Substitutions in an antibody Fv directed at an HMA domain

The target is an HMA domain-containing protein from Cytophagales.

Target sequence: MDKQIKFKTNVKCGACVAGITPAMDNLKAKHWEVDLTSPDRILTVQGEIKPEEIKAALDRSGYKGESI

Starting Fv, with its heavy chain (HC) and light chain (LC) each numbered sequentially: VH: QVQLLESGGKLVKPGGSLRLSCAASGFTGSSYGDIWIRQAPGKGLEWISYINKDGSYTIYADSLMGRFTISRDNAKNSLYLQMNSLRTEDTAVYYCARDDLYYNSNSGPSPYSMHWGQGTLVTVSS VL: DIVMTQSPLSLPVTPGEPASISCRSSQSDDDGDGVDELEWYLQKPGQSPQLLIYLASRRASGVPDRFSGSGSGTDFTLKISRVEAEDAGVYYCMQYDDLRMTFGGGTKVEIK

Folding the sequences together gives this model.
Amino acid sequence: MDKQIKFKTNVKCGACVAGITPAMDNLKAKHWEVDLTSPDRILTVQGEIKPEEIKAALDRSGYKGESI
Amino acid sequence: QVQLLESGGKLVKPGGSLRLSCAASGFTGSSYGDIWIRQAPGKGLEWISYINKDGSYTIYADSLMGRFTISRDNAKNSLYLQMNSLRTEDTAVYYCARDDLYYNSNSGPSPYSMHWGQGTLVTVSS
Amino acid sequence: DIVMTQSPLSLPVTPGEPASISCRSSQSDDDGDGVDELEWYLQKPGQSPQLLIYLASRRASGVPDRFSGSGSGTDFTLKISRVEAEDAGVYYCMQYDDLRMTFGGGTKVEIK
Repeated sequence: MDKQIKFKTNVKCGACVAGITPAMDNLKAKHWEVDLTSPDRILTVQGEIKPEEIKAALDRSGYKGESI
Repeated sequence: QVQLLESGGKLVKPGGSLRLSCAASGFTGSSYGDIWIRQAPGKGLEWISYINKDGSYTIYADSLMGRFTISRDNAKNSLYLQMNSLRTEDTAVYYCARDDLYYNSNSGPSPYSMHWGQGTLVTVSS
Repeated sequence: DIVMTQSPLSLPVTPGEPASISCRSSQSDDDGDGVDELEWYLQKPGQSPQLLIYLASRRASGVPDRFSGSGSGTDFTLKISRVEAEDAGVYYCMQYDDLRMTFGGGTKVEIK
């Protein structure tokens, strides 16, 4: 079963997703996506990525996130 | 290569209905949804509606008072705007737009873009 | 409701000179995260709008580096370091409110 981690975020728009993309791509996850229609703007990351690496990627991009 | 093309704009009488279409082609990146924006003659831009990529979530400008419906058909790569109870103040060029989160996992970050169609003119007049 | 106010309404510019356009929002879209979701668009005569700047300061794909955006909170500025004839048109700022978009009233840049 592939490891999947979810974060609550403050990512709010398509341009915001573009803003986190450089840092998120550097994680080399199997997949990641943001559900902009969810109230908590849920980021889902699939692969062998530690939660602290995901949080650091969001922080470097100027966004906030909390592991669920 | 990337193209959005609106169609269906024409002259209609007040109280009438009209459906606009927007055909998309050439998109290979990710998108978070589709948007209708309008511009009355000589005026600024006004956002109308948003629909997400699977069509499960829609929102509208409050000023439309429930008269317009956005929809999409992903098999036809098309976006629609159904307009009912048209008023003279609905006279405008109507644009569709789609964001393009160009995504390249091999070479790092790519700039964000927003693609707009050419617009289609809707005239509401007696 | 968010109101976006642009100034000036009209800006005549000689080619090669700088230009500066202001946008003020009635509400900040910053939820304490420090990221401003402000965009700038250019609509050239007879054309559809095109995105110039997103996230207040980042240039969109294909946009020349003479365009720069700055500001935060409620006050934003678009600068053109040296205006060219092709820069003529109406400039709009836009702010997201969730997935909703609110446009400013526009600034018409005319090349003398």

All structures and binding effects here were computed rather than measured, so however plausible, they remain predictions.

The first variant was HC Y32K/LC E39V. HC Y32, in CDR-H1, rested against target V17 and L36, while LC E39, in CDR-L1, only grazed target A15. Computed against the starting design, the pair was strongly negative for binding, and the start remained the current lead. No reliable pose emerged. A charged lysine may be a poor fit for that nonpolar patch, although the LC substitution could also have been responsible.

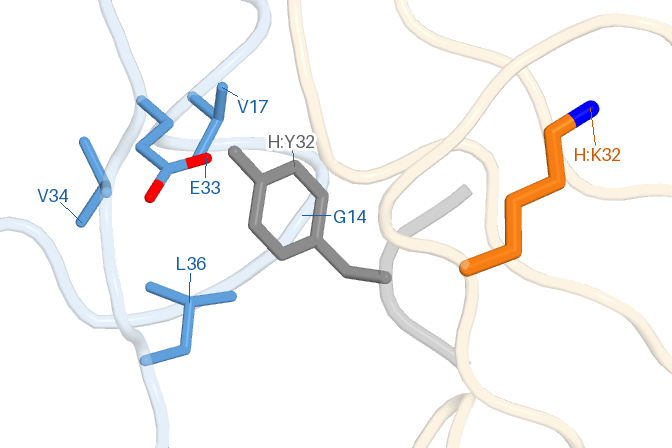
HC Y32K laid onto the earlier pose, with the old side chain gray, the new one orange, and target residues including V17, V34 and L36 blue. Dashes in these pictures mark polar contacts in a single prediction; some don't hold up in repeat predictions, and the text doesn't count them.

HC Y57N/LC D33G changed a CDR-H2 tyrosine that lay against target T37 and a CDR-L1 aspartate that touched target N10. Computationally, this variant bound unfavorably compared with the current lead and was set aside. Its placement on the target was uncertain, but both substitutions removed side-chain bulk that had been making contact.

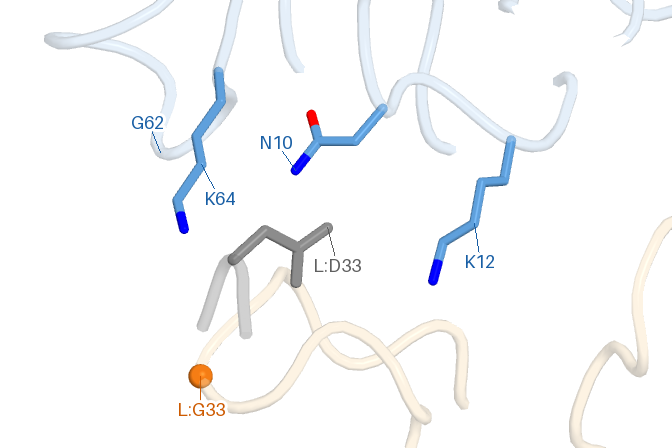
LC D33G laid onto the earlier pose, near target N10, K12, G62 and K64.

LC G32W/E37N altered two CDR-L1 positions. LC G32 had no consistent contact, whereas LC E37 touched target K12, C13 and C16 and formed a salt bridge with K12. Given this pair, binding was expected to improve, and the variant became the current lead. The tryptophan spread over target N10, K64, G65 and E66, and its backbone hydrogen-bonded to N10. The asparagine only brushed the glutamate's former partners. The broad new contact probably outweighed the lost salt bridge, though neither substitution was tried alone.

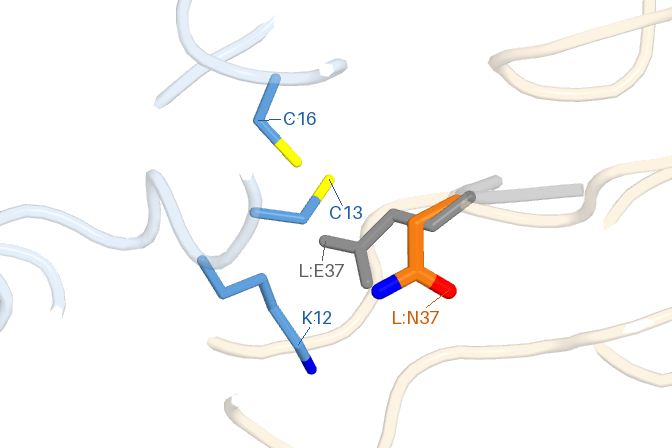
LC E37N beside target K12, C13 and C16.

In HC Y103I/LC Y96W, the replaced tyrosines were one in CDR-H3 that met target T21 and one in CDR-L3 that met target C13. With both applied, the modelled interaction strengthened, and this variant took over as the current lead. The isoleucine lightly touched target T21 and D25, the tryptophan kept the C13 contact, and HC P109 lost target P22. A larger ring may cover the cysteine better, but the contacts did not clearly explain the gain.

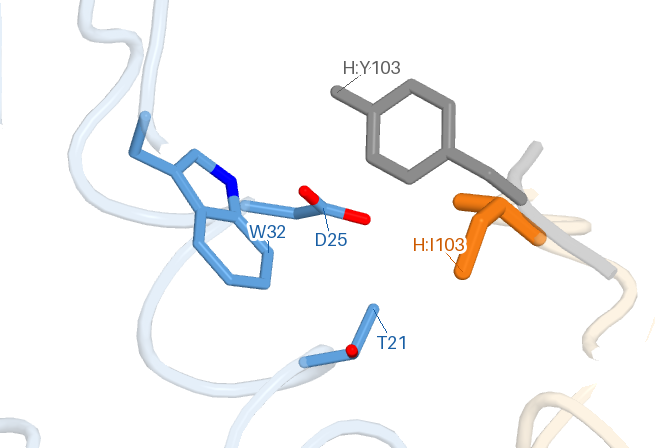
HC Y103I near target T21, D25 and W32.

Next came LC N37Q/L99W. LC N37 skimmed target K12, C13 and C16, and LC L99, in CDR-L3, sat against target L36 and T37. Relative to the current lead, the computed result was strongly negative for binding, so neither was kept. The glutamine reached target C16, but the tryptophan held only L36, and HC Y32 lost a hydrogen bond it had been making to the target V34 backbone. The bulky ring may have disturbed the fit along this loop.

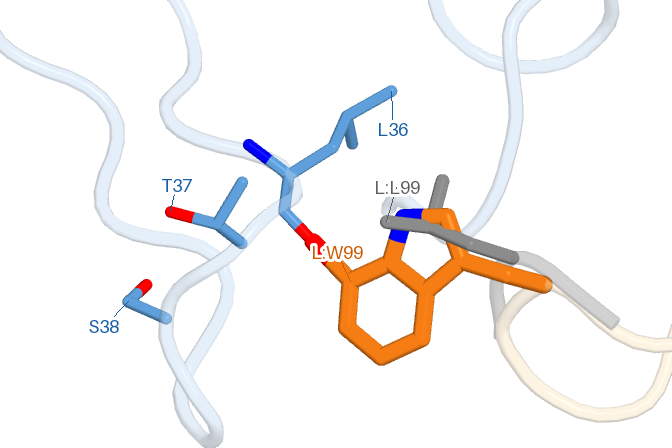
LC L99W near target L36, T37 and S38.

HC L101F, on its own, replaced a CDR-H3 leucine in contact with target V17. In the model, the variant bound less favorably than the current lead and was dropped. The phenylalanine lost V17 and made only faint contact with target A18. A flat, rigid ring apparently followed this helix surface less well than leucine did.

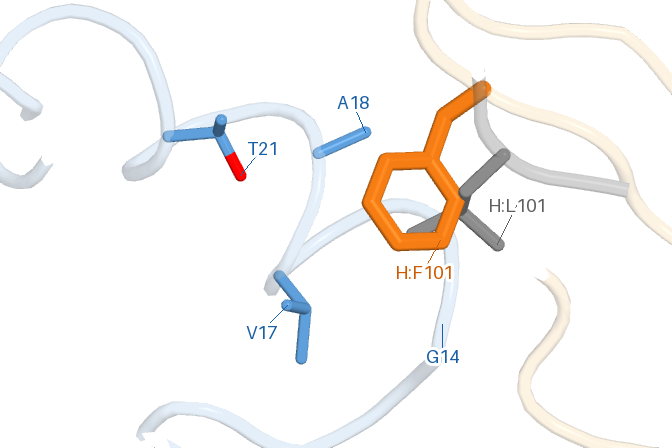
HC L101F near target G14, V17, A18 and T21.

LC D33N/V35F returned to CDR-L1, where LC D33 grazed target K12 and LC V35 lay against target K12 and Y63. Given these substitutions, expected binding was greatly diminished, and the current lead stood. The asparagine brushed target N10 and K12, while the phenylalanine contacted G62 and Y63 but left K12. Removing a negative charge near that lysine and enlarging the valine could each have contributed.

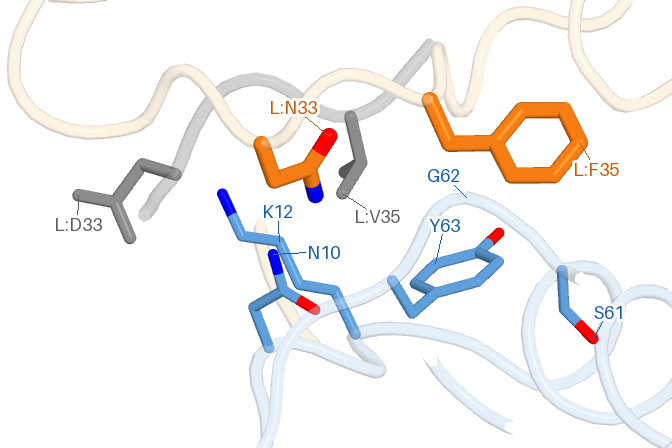
LC D33N/V35F near target N10, K12, G62 and Y63.

LC L99F changed only the leucine resting on target L36 and T37. When it was applied, the predicted interaction weakened sharply, and it was not retained. Like the earlier tryptophan, phenylalanine kept L36 and lost T37, and LC L55 also came away from target C16. This single substitution suggested that shape mattered here, since another hydrophobic side chain was not enough.

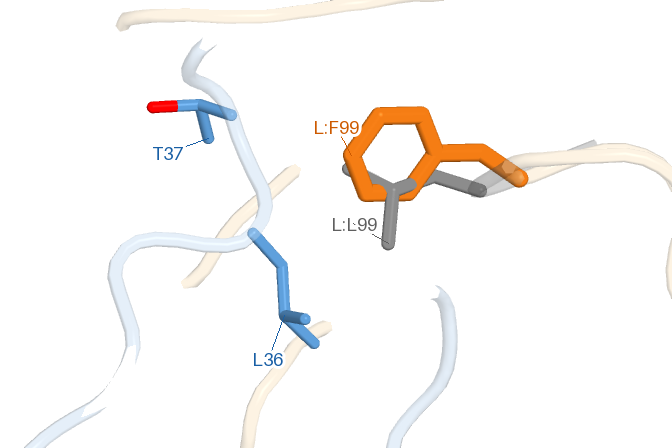
LC L99F beside target L36 and T37.

HC D99S/L101F combined two CDR-H3 substitutions, at an aspartate that just reached target G14 and at the leucine on target V17. Computed against the current lead, the combination was strongly negative for binding and was discarded. The pose shifted: the serine had no stable contact, and the phenylalanine moved to target C13, L36 and T37, with a backbone hydrogen bond to L36. HC Y50 and N52 gained hydrogen bonds, but HC Y32 lost target V17, V34 and L36. The new contacts apparently could not make up for the displaced tyrosine.

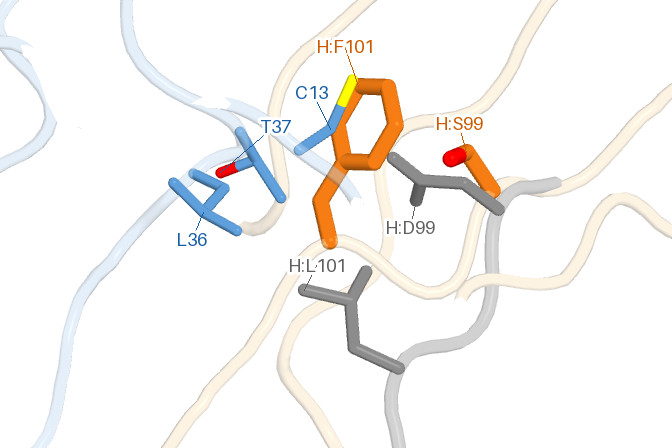
HC D99S/L101F with the old binder laid onto the new pose, near target C13, L36 and T37.

HC Y32N/S110T replaced the tyrosine that covered target V17 and L36 and bonded to the V34 backbone, along with a CDR-H3 serine that skimmed target T21. Computationally, the variant bound far less favorably than the current lead, which stayed in place. The threonine made fuller contact with T21, but the asparagine kept only L36. It was probably too short and polar to do the tyrosine's two jobs of covering a nonpolar patch and reaching the backbone.

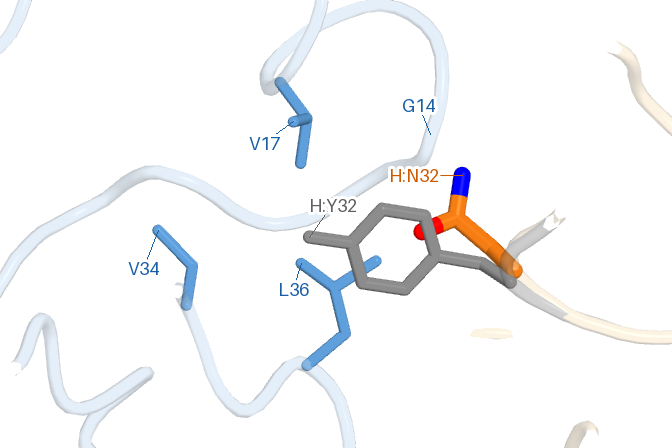
HC Y32N near target G14, V17, V34 and L36.

LC G34M added a side chain at a CDR-L1 position with no lasting target contact. Given this substitution, the model anticipated improved binding, and the variant became the current lead. The methionine itself only grazed target N10. Elsewhere, HC S110 settled against target T21 and LC N37 against target C16, while LC Y54 eased away from target A15. The benefit may have been indirect, since replacing a flexible glycine can restrict a loop's conformations.

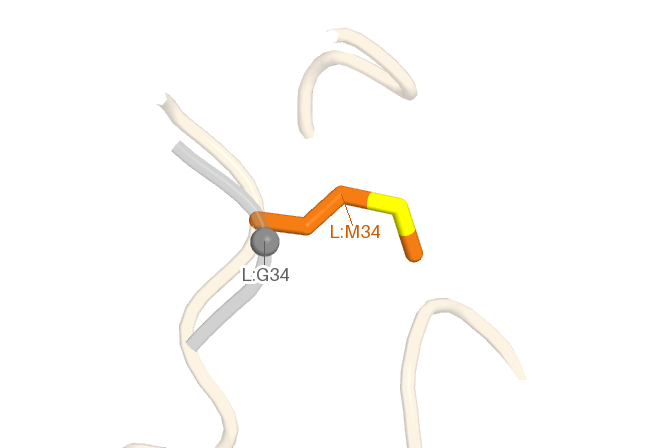
LC G34M, with no target residue close enough to be drawn.

HC S105H/LC L99V involved a CDR-H3 serine at the fringe of target D25 and the leucine on target L36 and T37. With the pair applied, the computed interaction weakened greatly, so the current lead was unchanged. Neither new residue held a consistent contact. Valine is one carbon shorter than leucine and probably fell short of the target loop, although the histidine may have shared the blame.

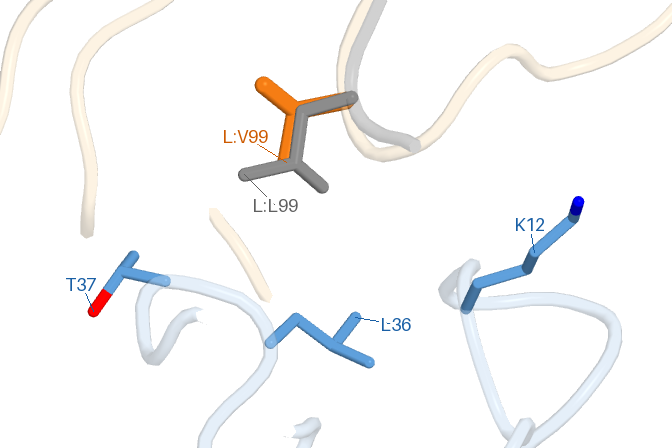
LC L99V near target K12, L36 and T37.

LC V35W enlarged a valine that now touched target N10, K12 and Y63. Compared with the current lead, it was computed to be negative for binding and was left behind. The tryptophan retained only K12. LC D33 traded its backbone hydrogen bond to that lysine for a salt bridge, and LC D31 gained a backbone hydrogen bond to target K64, but HC L101 lost target A18 and LC N37 lost target C16. Together with the phenylalanine variant, this suggested a site better suited to a compact side chain.

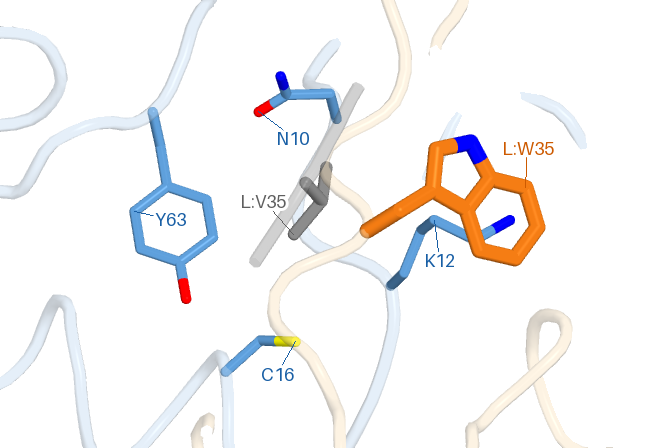
LC V35W near target N10, K12, C16 and Y63.

In HC N104K/LC W32Y, the CDR-H3 asparagine had a backbone hydrogen bond to target D25, and the tryptophan spanned target K8, T9, N10, K64, G65 and E66. In the model, this variant bound much less favorably than the current lead and was not carried forward. The lysine made no stable contact, despite the acidic target residue nearby. The tyrosine preserved the backbone hydrogen bond to N10 but gave up G65 and E66. Both losses may have mattered, and a new salt bridge from LC D33 to target R41 did not offset them.

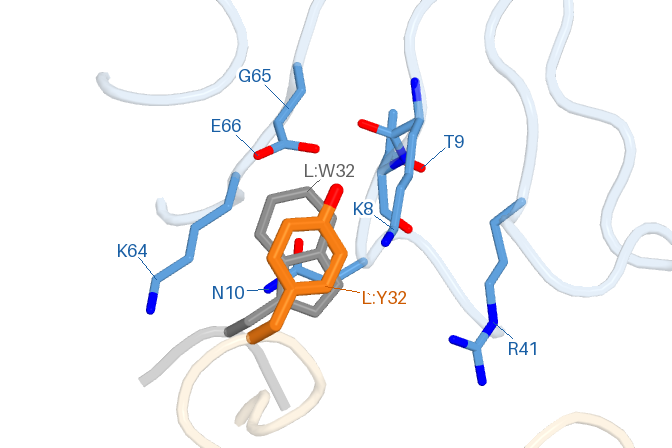
LC W32Y near target K8, T9, N10, K64, G65 and E66.

HC Y32N/Y112I exchanged two tyrosines. HC Y32 contacted target G14, V17, L36 and the V34 backbone, while HC Y112, in CDR-H3, lay across target G14, A15 and A18. Given both substitutions, predicted binding was greatly diminished, and the current lead held. The asparagine merely brushed G14, and the isoleucine kept only A15. Glycine and alanines leave a flat helix face, which a broad ring probably covers better than a branched side chain.

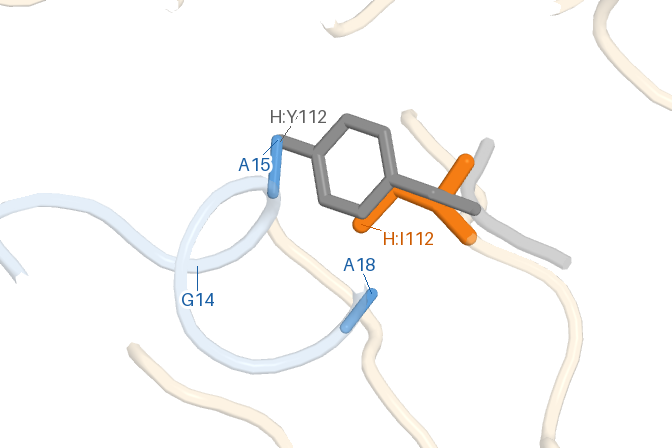
HC Y112I beside target G14, A15 and A18.

HC N52V/LC L99I changed a CDR-H2 asparagine that grazed target T37 and the leucine against target L36 and T37. When these were applied, the modelled interaction weakened markedly, and the variant was dropped. The valine gained firmer contact with T37, but the isoleucine only skimmed target K12 and L36, and HC L101 lost target V17. Isoleucine matches leucine in size but branches nearer the backbone, which may have spoiled the fit.

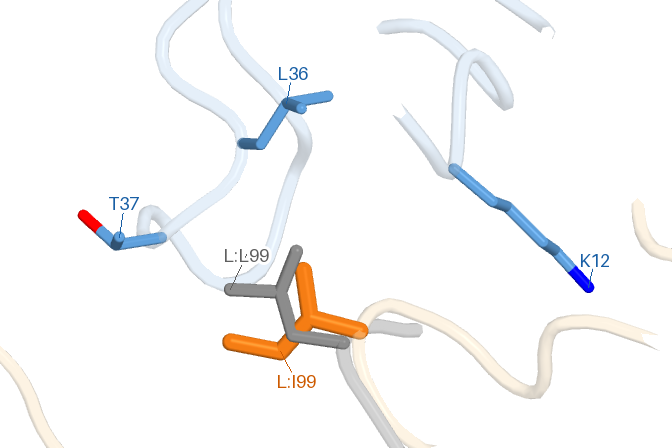
LC L99I near target K12, L36 and T37.

HC Y32L/LC N37Y replaced the tyrosine on target G14, V17, V34 and L36 and the asparagine on target C16. Computed against the current lead, the pair was strongly negative for binding and was not adopted. The leucine kept G14 and V17 but lost L36 and, having no hydroxyl, the hydrogen bond to V34. The new tyrosine touched target K12 and C16 and bonded to the N10 backbone, but LC D33 and V35 lost their hold on K12. Crowding in CDR-L1 may have compounded the HC losses.

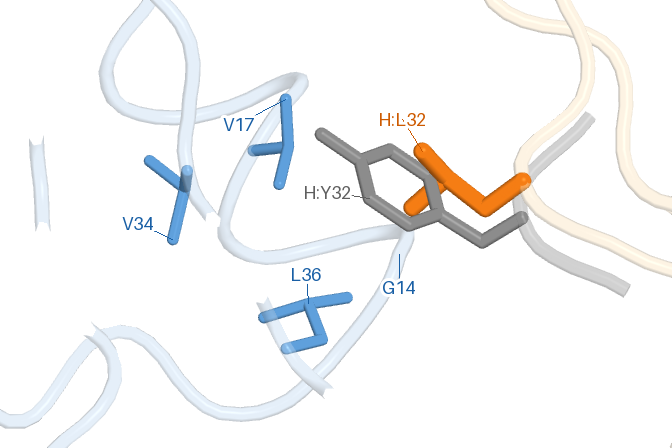
HC Y32L near target G14, V17, V34 and L36.

LC W32Q/Y54E replaced the tryptophan spanning target K8 to N10 and K64 to E66, plus a framework tyrosine that lightly touched target A15. Computationally, the variant bound far less favorably than the current lead and was set aside. No dependable pose was obtained, so the cause was uncertain. Losing the broad ring was a plausible reason, as was placing a charge beside a nonpolar alanine.

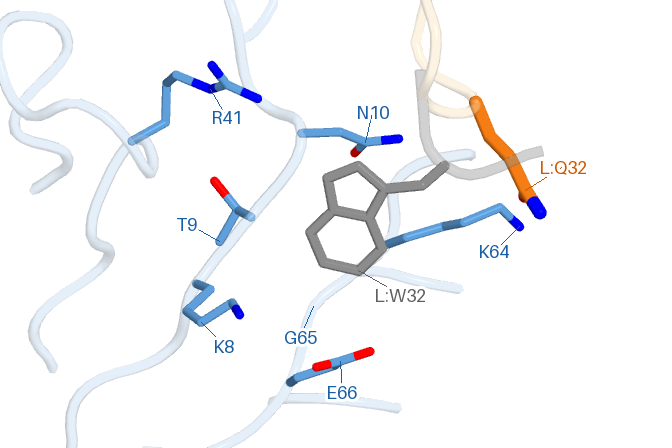
LC W32Q laid onto the earlier pose, near target K8, T9, N10, K64, G65 and E66.

The best design overall carried HC Y103I and LC G32W/G34M/E37N/Y96W. It was predicted to bind far better than the start, with a confidently modelled interface.

Final sequence: VH: QVQLLESGGKLVKPGGSLRLSCAASGFTGSSYGDIWIRQAPGKGLEWISYINKDGSYTIYADSLMGRFTISRDNAKNSLYLQMNSLRTEDTAVYYCARDDLYINSNSGPSPYSMHWGQGTLVTVSS VL: DIVMTQSPLSLPVTPGEPASISCRSSQSDDDWDMVDNLEWYLQKPGQSPQLLIYLASRRASGVPDRFSGSGSGTDFTLKISRVEAEDAGVYYCMQWDDLRMTFGGGTKVEIK

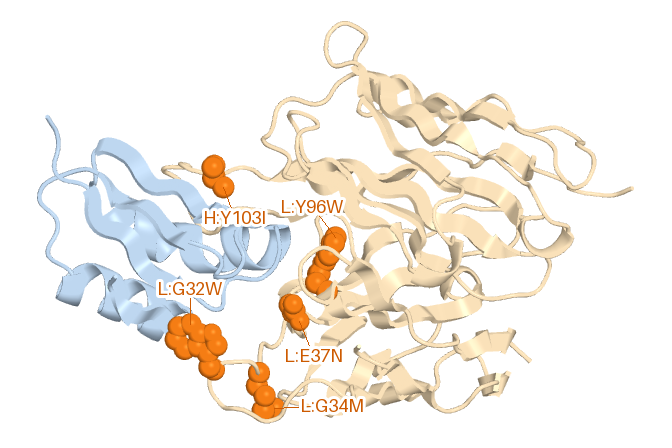
The final complex, with the target pale blue, the binder pale orange and side chains that differ from the start as orange spheres.

Against this target, the predictions favored broad aromatic side chains at three sites: LC W32 across target K8 to N10 and K64 to E66, HC Y112 on the flat G14, A15 and A18 face, and HC Y32 over V17 and L36, within hydrogen-bonding reach of the V34 backbone. LC W96 covered target C13. These preferences were inferred from paired substitutions, so individual contributions remained uncertain.

Single substitutions gave firmer evidence for smaller aliphatic residues: leucine at LC 99 against target L36 and T37, leucine at HC 101 against the V17 helix, and valine at LC 35 among N10, K12 and Y63. Methionine was preferred to glycine at LC 34. Around these, the favored design kept salt bridges from LC D31 to target K64 and LC D98 to target R41, and backbone hydrogen bonds from LC D33 to target K12 and HC N104 to target D25. The predictions argued against aromatic rings at the three aliphatic contact sites, against shortening or rebranching LC L99, and against giving up the rings at HC 32, HC 112 or LC 32.